# Nanobody mutations at the interface with a phage DUF2958 protein

The target is a DUF2958 domain-containing protein from an uncultured Caudovirales phage.

Target sequence: METQKAKRKHQLLTQEIKAKLQPLYNSEKHPEMEAIAQVKFFSPYSQWTWYAIEFDGVDTFWGLVDGFEMEYGYFSYSELEAVSVFGGVPAVERDCYWSPRPVKEIEAEILSRAVRV

Starting nanobody, numbered sequentially along its chain: QVQLAETGGGLVQPGGARTLSCAASESVDKFLLMGWYRQAPGKPRELVAEILSDGSNYYGDSLKGRFTISRDNAANTVNLQMNNLAPEDTALYYCNAKLIGATGFRTYWGQGTQVTVSS

Modelled complex:
Amino acid sequence: METQKAKRKHQLLTQEIKAKLQPLYNSEKHPEMEAIAQVKFFSPYSQWTWYAIEFDGVDTFWGLVDGFEMEYGYFSYSELEAVSVFGGVPAVERDCYWSPRPVKEIEAEILSRAVRV
Amino acid sequence: QVQLAETGGGLVQPGGARTLSCAASESVDKFLLMGWYRQAPGKPRELVAEILSDGSNYYGDSLKGRFTISRDNAANTVNLQMNNLAPEDTALYYCNAKLIGATGFRTYWGQGTQVTVSS
């Protein structure tokens, strides 16, 4: 009787966070509105970070992804939830010490850290 | 599009050894993990071993220390050394890789290489 693999300490997506996420294509339809990232996901086993801005209510996010390059894109809740290492350890977590922010501020911070010579 | 190519399969006598190699079309250090699965006829595919980008590894329960996974960054391969092979190790061995990207993660499979352990 022993747990070799850890369960996720906190849910990736709470009802409070779902309620704050805008619907898909909101930024396209309303360019005058400032885009706010509502939740940050990360992998403790990599440098990858996902900042979700929009959600379709079911599975598809749109947001800012900071991996090998910074880019905007669509990503799947169920894929982030399911990905594991070591035969069952969740590879993606929600950053519970992070608060919603304008995505332009996040972009600026990422760019200020990206030094290439 | 990531491509994975397995080599090293073939016929082996019981008690023998084999090293399988998986070459990737992308740098092996870009993947979250790479690993090996196997499938014998009529059975589900099972995890044999996996290695993460930081070098940590994991082995399926049935291997009992007979197999070793390693990454060779210079050759851009992930290798599976198999020792003390037995007929139950006969299977099609697949290389697997998981890449994280902007659109989520992608899982890639090789075509497989056959290992046959015969008396």
């Amino acid at each position: 009787m022993e747990t070799q693999k850890a369960k996720r300490k906190h849910q990736l997506l709470t009802q409070e966070i779902k309620a704050k996420l805008q619907p898909l294509y909101n930024s396209e339809k309303h360019p005058e509105m400032e885009a706010i990232a509502q939740v940050k996901f990360f992998s403790p086993y990599s440098q990858w970070t996902w900042y979700a801005i929009e959600f379709d209510g079911v599975d598809t996010f749109w947001g800012l992804v900071d991996g090998f390059e910074m880019e905007y894109g669509y990503f799947s809740y169920s894929e982030l939830e399911a990905v594991s290492v070591f035969g069952g350890v969740p590879a993606v977590e929600r950053d519970c010490y992070w608060s919603p922010r304008p995505v332009k501020e996040i972009e600026a911070e990422i760019l200020s850290r990206a030094v290439r010579v | 599009q990531v491509q994975l190519a397995e080599t090293g399969g073939g016929l082996v006598q019981p008690g023998g050894a084999r090293t399988l190699s998986c070459a990737a079309s992308e740098s092996v250090d870009k993947f979250l993990l790479m690993g090996w699965y196997r499938q014998a006829p009529g059975k589900p595919r099972e995890l044999v071993a996996e290695i993460l980008s930081d070098g940590s590894n994991y082995y399926g329960d049935s291997l009992k220390g007979r197999f070793t996974i390693s990454r060779d960054n210079a050759a851009n391969t992930v290798n599976l050394q198999m020792n003390n092979l037995a007929p139950e190790d006969t299977a099609l061995y697949y290389c697997n890789a998981k890449l994280i990207g902007a659109t989520g993660f992608r899982t890639y499979w090789g075509q497989g290489t056959q290992v046959t352990v015969s008396s």

All structures and binding outcomes here are predicted by computer, not measured.

## The surfaces around target Phe86 and Glu71

What happens when the binder takes L33D in CDR1 and Y58R in CDR2?

Result: Predicted affinity falls, and the starting design remains the running best. Binder Leu33 originally rests on target Val85, and binder Tyr58 on target Phe86 and Gly87. The variant cannot be placed reliably. Charged side chains probably suit this nonpolar loop poorly, though neither mutation is tested alone.

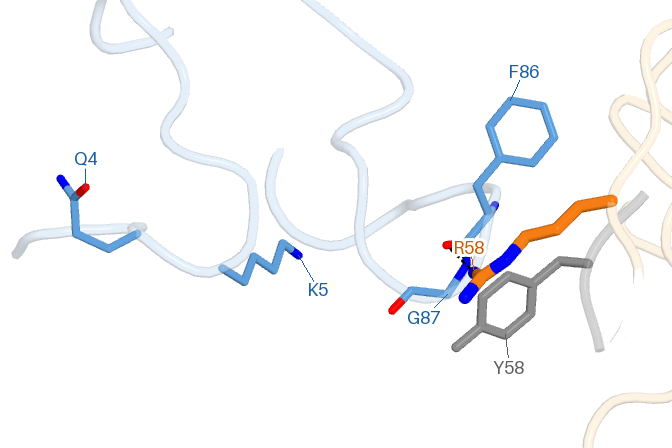
Y58R is shown with the old side chain in gray, the new one in orange, and target Gln4, Lys5, Phe86 and Gly87 in blue. Each close-up shows one of several predicted models, with close polar atoms joined by dashes; the discussion ignores those that don't recur across predictions.

How do A102T and F105H, both in CDR3, affect binding?

Result: Predicted affinity hardly moves, so neither is kept. Binder Thr102 retains alanine's contact with target Glu71, reaches target Val65, and hydrogen-bonds to Glu71 and the backbone of target Phe75. Binder His105 meets target Glu79 and Val83 as phenylalanine does. The added contacts bring no evident net benefit.

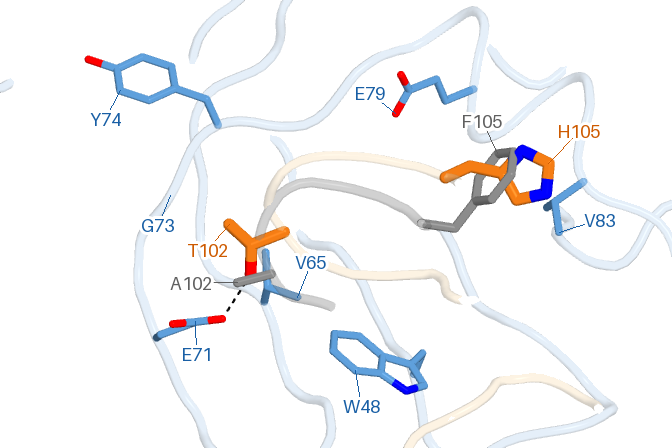
A102T and F105H appear with target Trp48, Val65, Glu71, Glu79 and Val83.

What follows from L52I and S56F in CDR2?

Result: This variant is expected to be a stronger binder and becomes the running best. Binder Leu52 lies against target Val85 and Phe86, whereas isoleucine lies against target Tyr45 and Phe86. Binder Ser56 grazes Phe86, and its replacement finds no lasting contact. Nearby, binder Glu50 settles against Phe86 and binder Ser53 hydrogen-bonds to the Tyr45 backbone. CDR2 may sit better overall, but neither mutation can be credited separately.

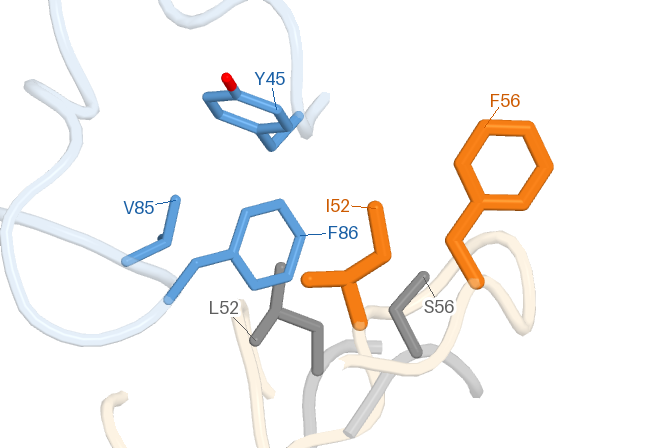
L52I and S56F are drawn with target Tyr45, Val85 and Phe86.

What does a larger ring in CDR2, Y58W, do?

Result: Predicted affinity drops, and tyrosine stays. Binder Tyr58 leans on target Phe86, while the tryptophan variant has no dependable binding position. Aromatic character alone seems insufficient, so ring size or shape may matter.

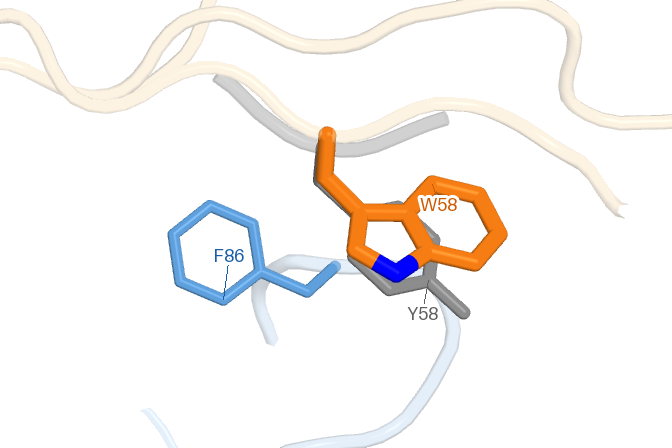
Y58W is overlaid on the earlier design's pose, beside target Phe86.

## CDR3 near target Trp48, Val83 and Ser84

How does the binder respond to F105L in CDR3?

Result: It is expected to be a weaker binder, and the mutation is dropped. In the running best, binder Phe105 touches target Trp50, Leu80 and Val83. Leucine reaches only Val83, and binder Lys98 loses its hydrogen bond to the backbone of target Ser84. Leucine appears to give up contacts without gaining any in exchange.

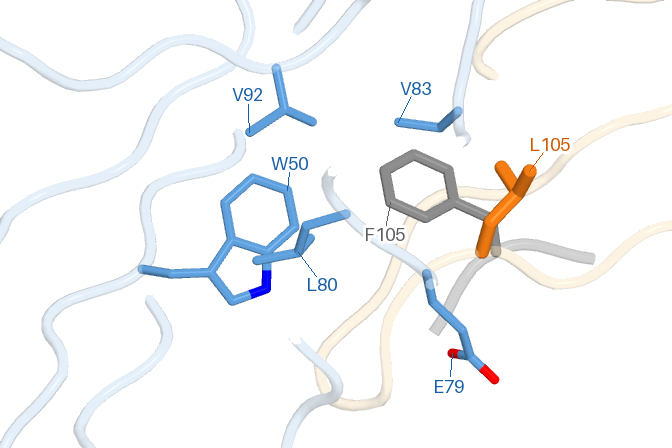
F105L is shown among target Trp50, Glu79, Leu80, Val83 and Val92.

What comes of adding a methyl group to CDR3 with G101A?

Result: Predicted affinity is about the same, and glycine stays. Binder Gly101 skims target Trp48, and alanine only skims target Trp48 and Trp50. Binder Ala102 gains contact with target Val65, while binder Glu50 loses its packing against target Phe86. There seems to be room for the methyl, but little for it to do.

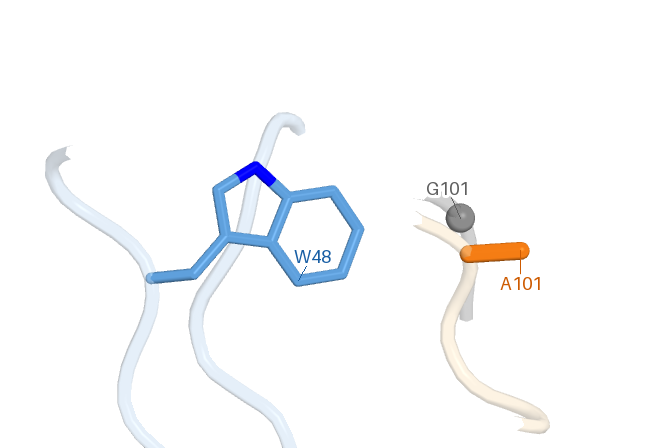
G101A appears beside target Trp48.

What is the effect of K98H, near the start of CDR3?

Result: Predicted affinity falls, so lysine is retained. Binder Lys98 hydrogen-bonds to the backbone of target Ser84, whereas histidine makes no persistent contact. The bond probably depends on lysine's long, flexible reach.

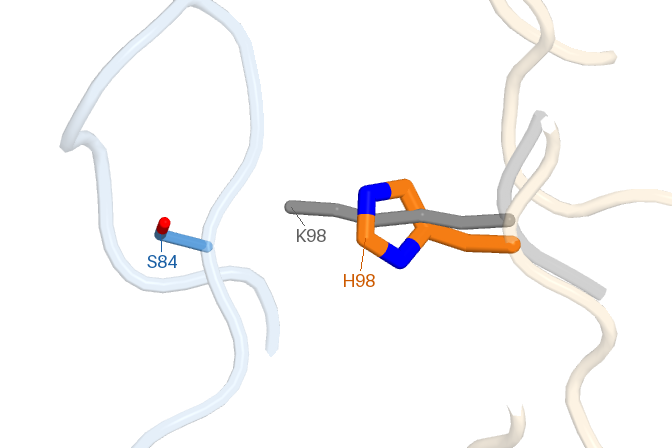
K98H is drawn with target Ser84.

## Target Tyr45 and the stretch from Glu79 to Phe86

What happens when E50K reverses a charge in CDR2?

Result: The variant is expected to be a far weaker binder and is set aside. Binder Glu50 lies against target Phe86 and hydrogen-bonds to its backbone. With lysine, no reliable complex emerges. A carboxylate can accept a hydrogen bond from a backbone NH and a charged amine cannot, which may explain the loss.

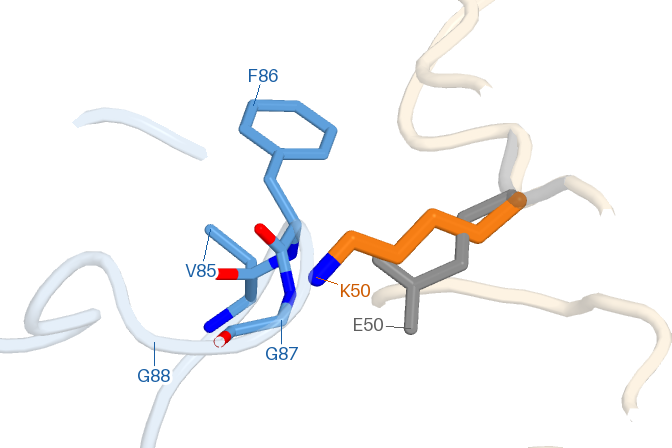
E50K is overlaid on the earlier design's pose, with target Val85, Phe86, Gly87 and Gly88.

How does L32I in CDR1 fare?

Result: Predicted affinity declines, and leucine stays. Binder Leu32 fits against target Tyr45 and Val85, but the variant's placement is uncertain. Both side chains are nonpolar and equal in size, so the position of the branch is the likely cause.

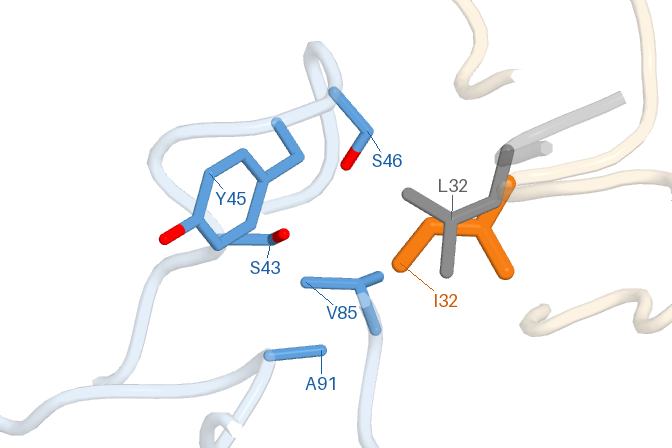
L32I is shown with target Ser43, Tyr45, Ser46, Val85 and Ala91.

What follows from F105A in CDR3?

Result: Predicted affinity rises sharply, making this the running best. Binder Ala105 gives up the ring's contacts with target Trp50 and Leu80, keeps target Val83, and meets target Glu79 through packing and a backbone hydrogen bond. Binder Lys98 gains a hydrogen bond to target Ser84, and new backbone hydrogen bonds join binder Ile100 and Gly101 to target Trp48 and Trp50, respectively.

Binder Lys30 meanwhile leaves target Phe68, and binder Ile52 and Ser53 leave target Tyr45. Alanine may be small enough to let CDR3 settle against the tryptophans, whereas leucine sacrifices packing without freeing enough room.

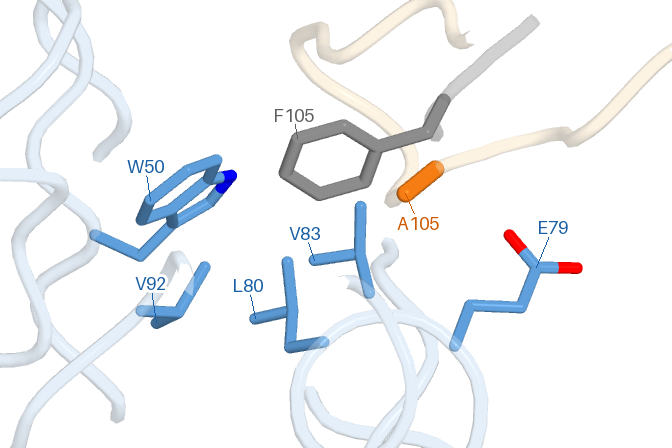
F105A appears among target Trp50, Glu79, Leu80, Val83 and Val92.

What does I52L, a return to the original CDR2 residue, do here?

Result: The variant is expected to be a stronger binder and takes over as the running best. Binder Ile52 now touches only target Phe86, while leucine also reaches target Tyr45. Bridging both rings appears to be what counts, since isoleucine also does so in the favorable L52I and S56F variant.

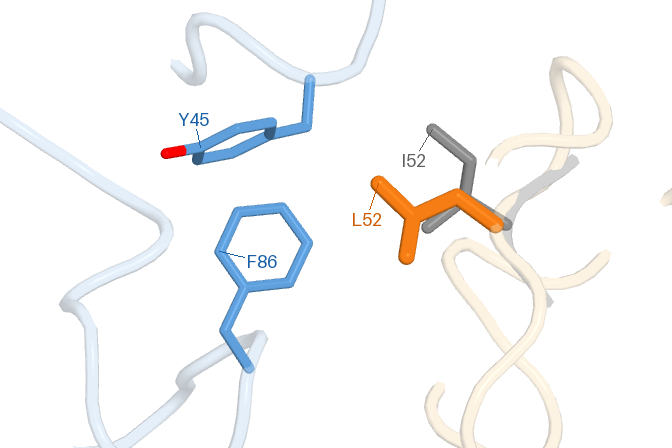
I52L is drawn with target Tyr45 and Phe86.

## The face around target Trp48, Trp50 and Ser76

How does I100F in CDR3 change binding?

Result: Predicted affinity falls, and isoleucine stays. Binder Ile100 rests on target Trp48 and Trp50, with a backbone hydrogen bond to Trp48. Phenylalanine also reaches target Ser43, Ser46 and Val92, but that bond disappears, as do those from binder Gly101 and Ala102 to Trp50. The ring may push the loop's backbone out of position.

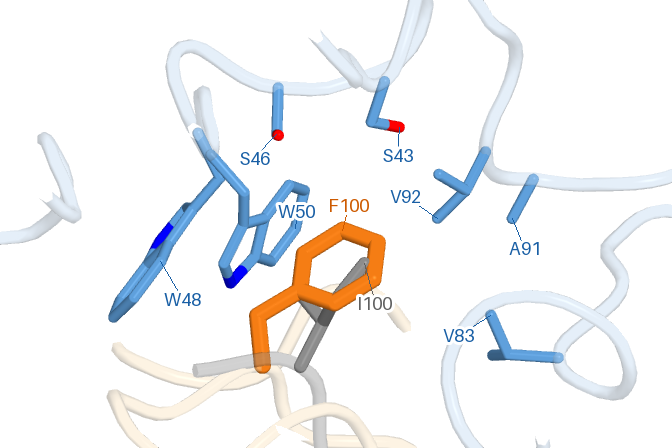
I100F is shown with target Ser43, Ser46, Trp48, Trp50 and Val92.

What happens with Y58T in CDR2 and G104Y in CDR3?

Result: A much weaker binder is expected, and neither mutation is kept. Binder Tyr58 ordinarily contacts target Phe86, while binder Gly104 brushes target Phe75, Glu79 and Leu80. The variant has no trustworthy placement. Losing one ring, crowding in another, or both could be responsible.

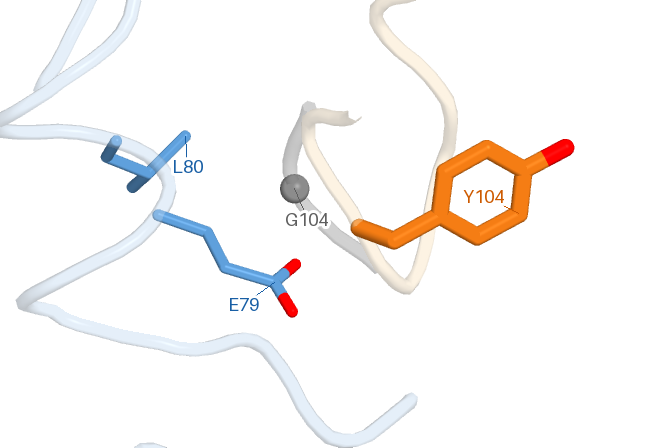
G104Y appears beside target Glu79 and Leu80.

What does a positive charge in CDR3, A102R, bring?

Result: Predicted affinity holds level, so alanine stays. Like alanine, binder Arg102 touches target Trp48 and makes a backbone hydrogen bond to target Trp50. It adds contact with target Val65 and a salt bridge to target Glu71, while binder Ile100 loses its packing on Trp48. That loss, or the cost of stripping water from the charges, may cancel the gain.

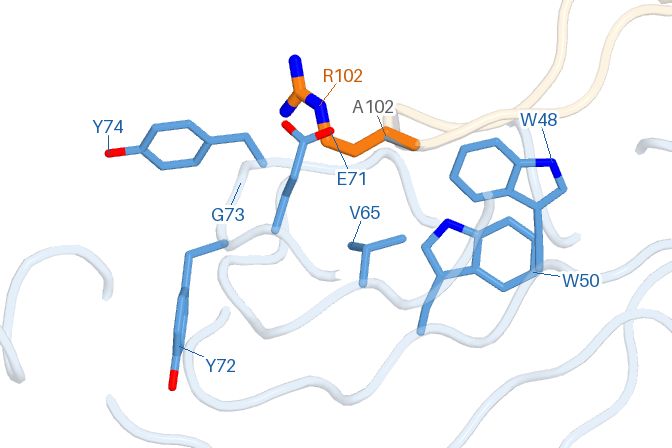
A102R is drawn with target Trp48, Trp50, Val65 and Glu71.

How does the binder respond to T103M in CDR3?

Result: Predicted affinity falls steeply, and threonine is retained. Binder Thr103 forms a backbone-to-backbone hydrogen bond with target Ser76, whereas methionine only grazes target Tyr74, Phe75, Ser76 and Glu79. Binder Ala102 and Ala105 gain some packing but lose their backbone hydrogen bonds to target Trp50 and Glu79. Threonine's short, branched side chain may support the loop shape these bonds need.

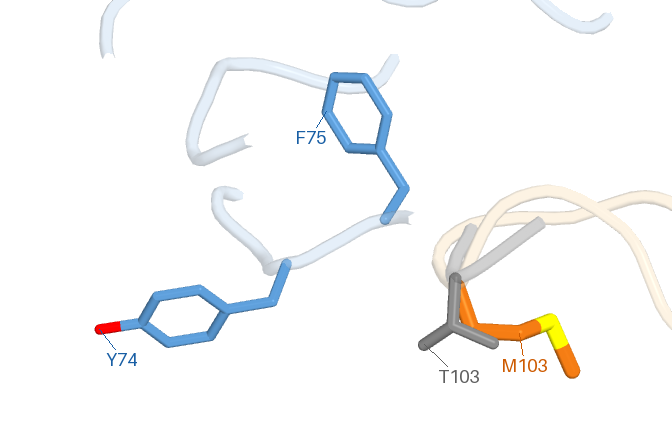
T103M is shown beside target Tyr74 and Phe75.

What comes of G101L in CDR3?

Result: Predicted affinity is essentially unchanged, and the mutation is not adopted. Binder Leu101 lightly touches target Trp48 and Trp50. Glycine's backbone hydrogen bond to Trp50 is lost, along with the one from binder Ile100 to Trp48. The contacts do not explain why this costs so little.

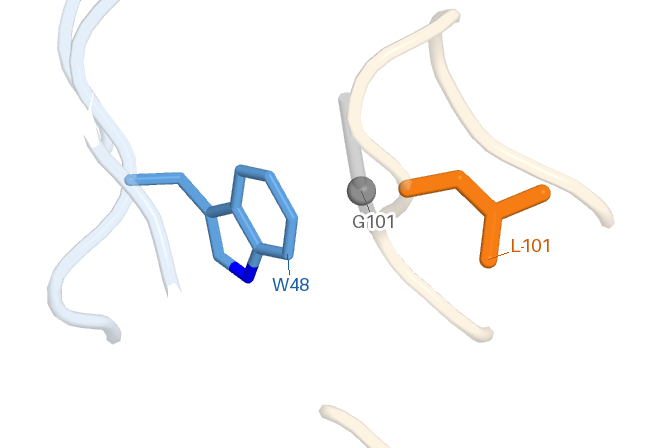
G101L appears with target Trp48.

What about G101Y at the same position?

Result: This variant is expected to be a weaker binder, so glycine stays. Binder Tyr101 also just brushes the target's two tryptophans, and the same hydrogen bonds vanish as with leucine. Those losses alone therefore cannot explain the decline. The larger, rigid ring may be harder to accommodate.

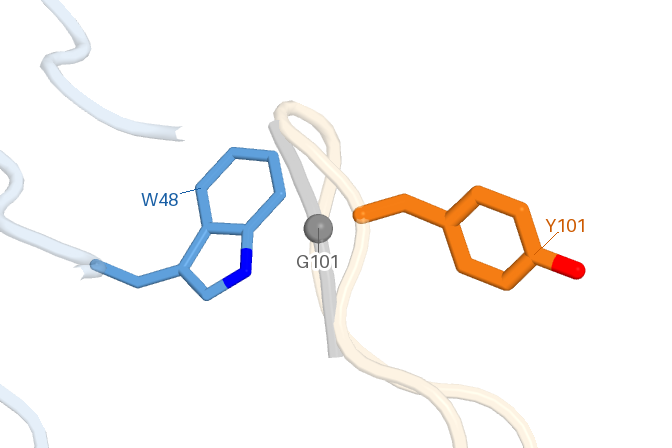
G101Y is drawn beside target Trp48.

What is the effect of A102L in CDR3?

Result: Predicted affinity barely changes, and the running best stands. Binder Leu102 contacts target Val65 and Glu71, giving up alanine's contact with target Trp48 and its backbone hydrogen bond to target Trp50. The trade appears roughly even.

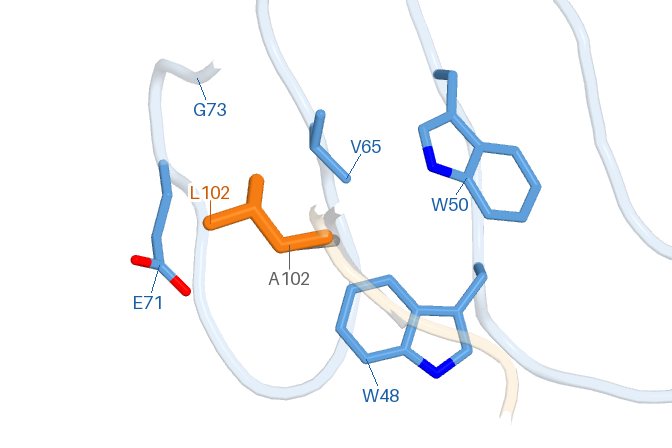
A102L is shown with target Trp48, Trp50, Val65, Glu71 and Gly73.

## The whole interface

The best design overall carries S56F and F105A, with position 52 back at leucine. It is expected to be a far stronger binder than the starting nanobody, and its interface is modelled with confidence.

Final sequence: QVQLAETGGGLVQPGGARTLSCAASESVDKFLLMGWYRQAPGKPRELVAEILSDGFNYYGDSLKGRFTISRDNAANTVNLQMNNLAPEDTALYYCNAKLIGATGARTYWGQGTQVTVSS

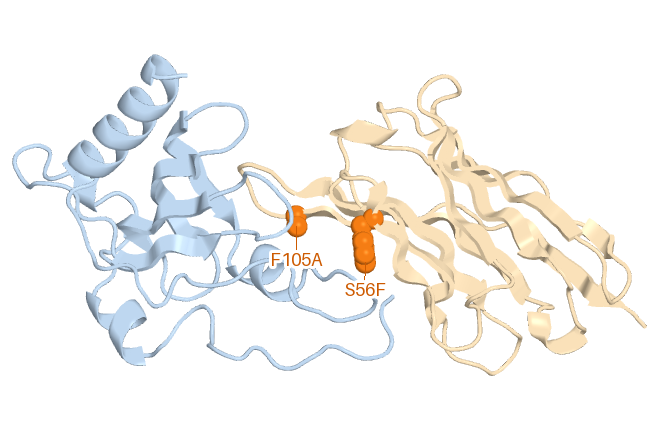
The final complex shows the target in pale blue and the binder in pale orange, with side chains that differ from the start as orange spheres.

The predictions favor a nonpolar cradle for target Tyr45, Val85 and Phe86. Binder Leu32 and Leu33 cover Val85, with Leu32 and Leu52 reaching Tyr45. Binder Leu47, Leu52, Phe56 and Tyr58 surround Phe86. Beside them, the favored polar anchors are an acceptor, binder Glu50, for the backbone of target Phe86, and a long donor, binder Lys98, for target Ser84. The final model also has salt bridges from binder Lys98 to target Glu2 and from binder Arg106 to target Glu79.

In CDR3, the predictions favor a backbone that can hydrogen-bond to target Trp48, Trp50, Ser76 and Glu79, with isoleucine at binder position 100, threonine at 103 and a small alanine at 105. Position 101 tolerates alanine or leucine, and 102 accepts varied side chains, without predicted gain.

They disfavor aromatic rings at binder positions 100 and 101, methionine at 103, leucine or phenylalanine at 105, histidine at 98, isoleucine at 32, tryptophan at 58 and charge reversal at 50. Against this target, additional side-chain contacts alone are a poor guide to predicted affinity.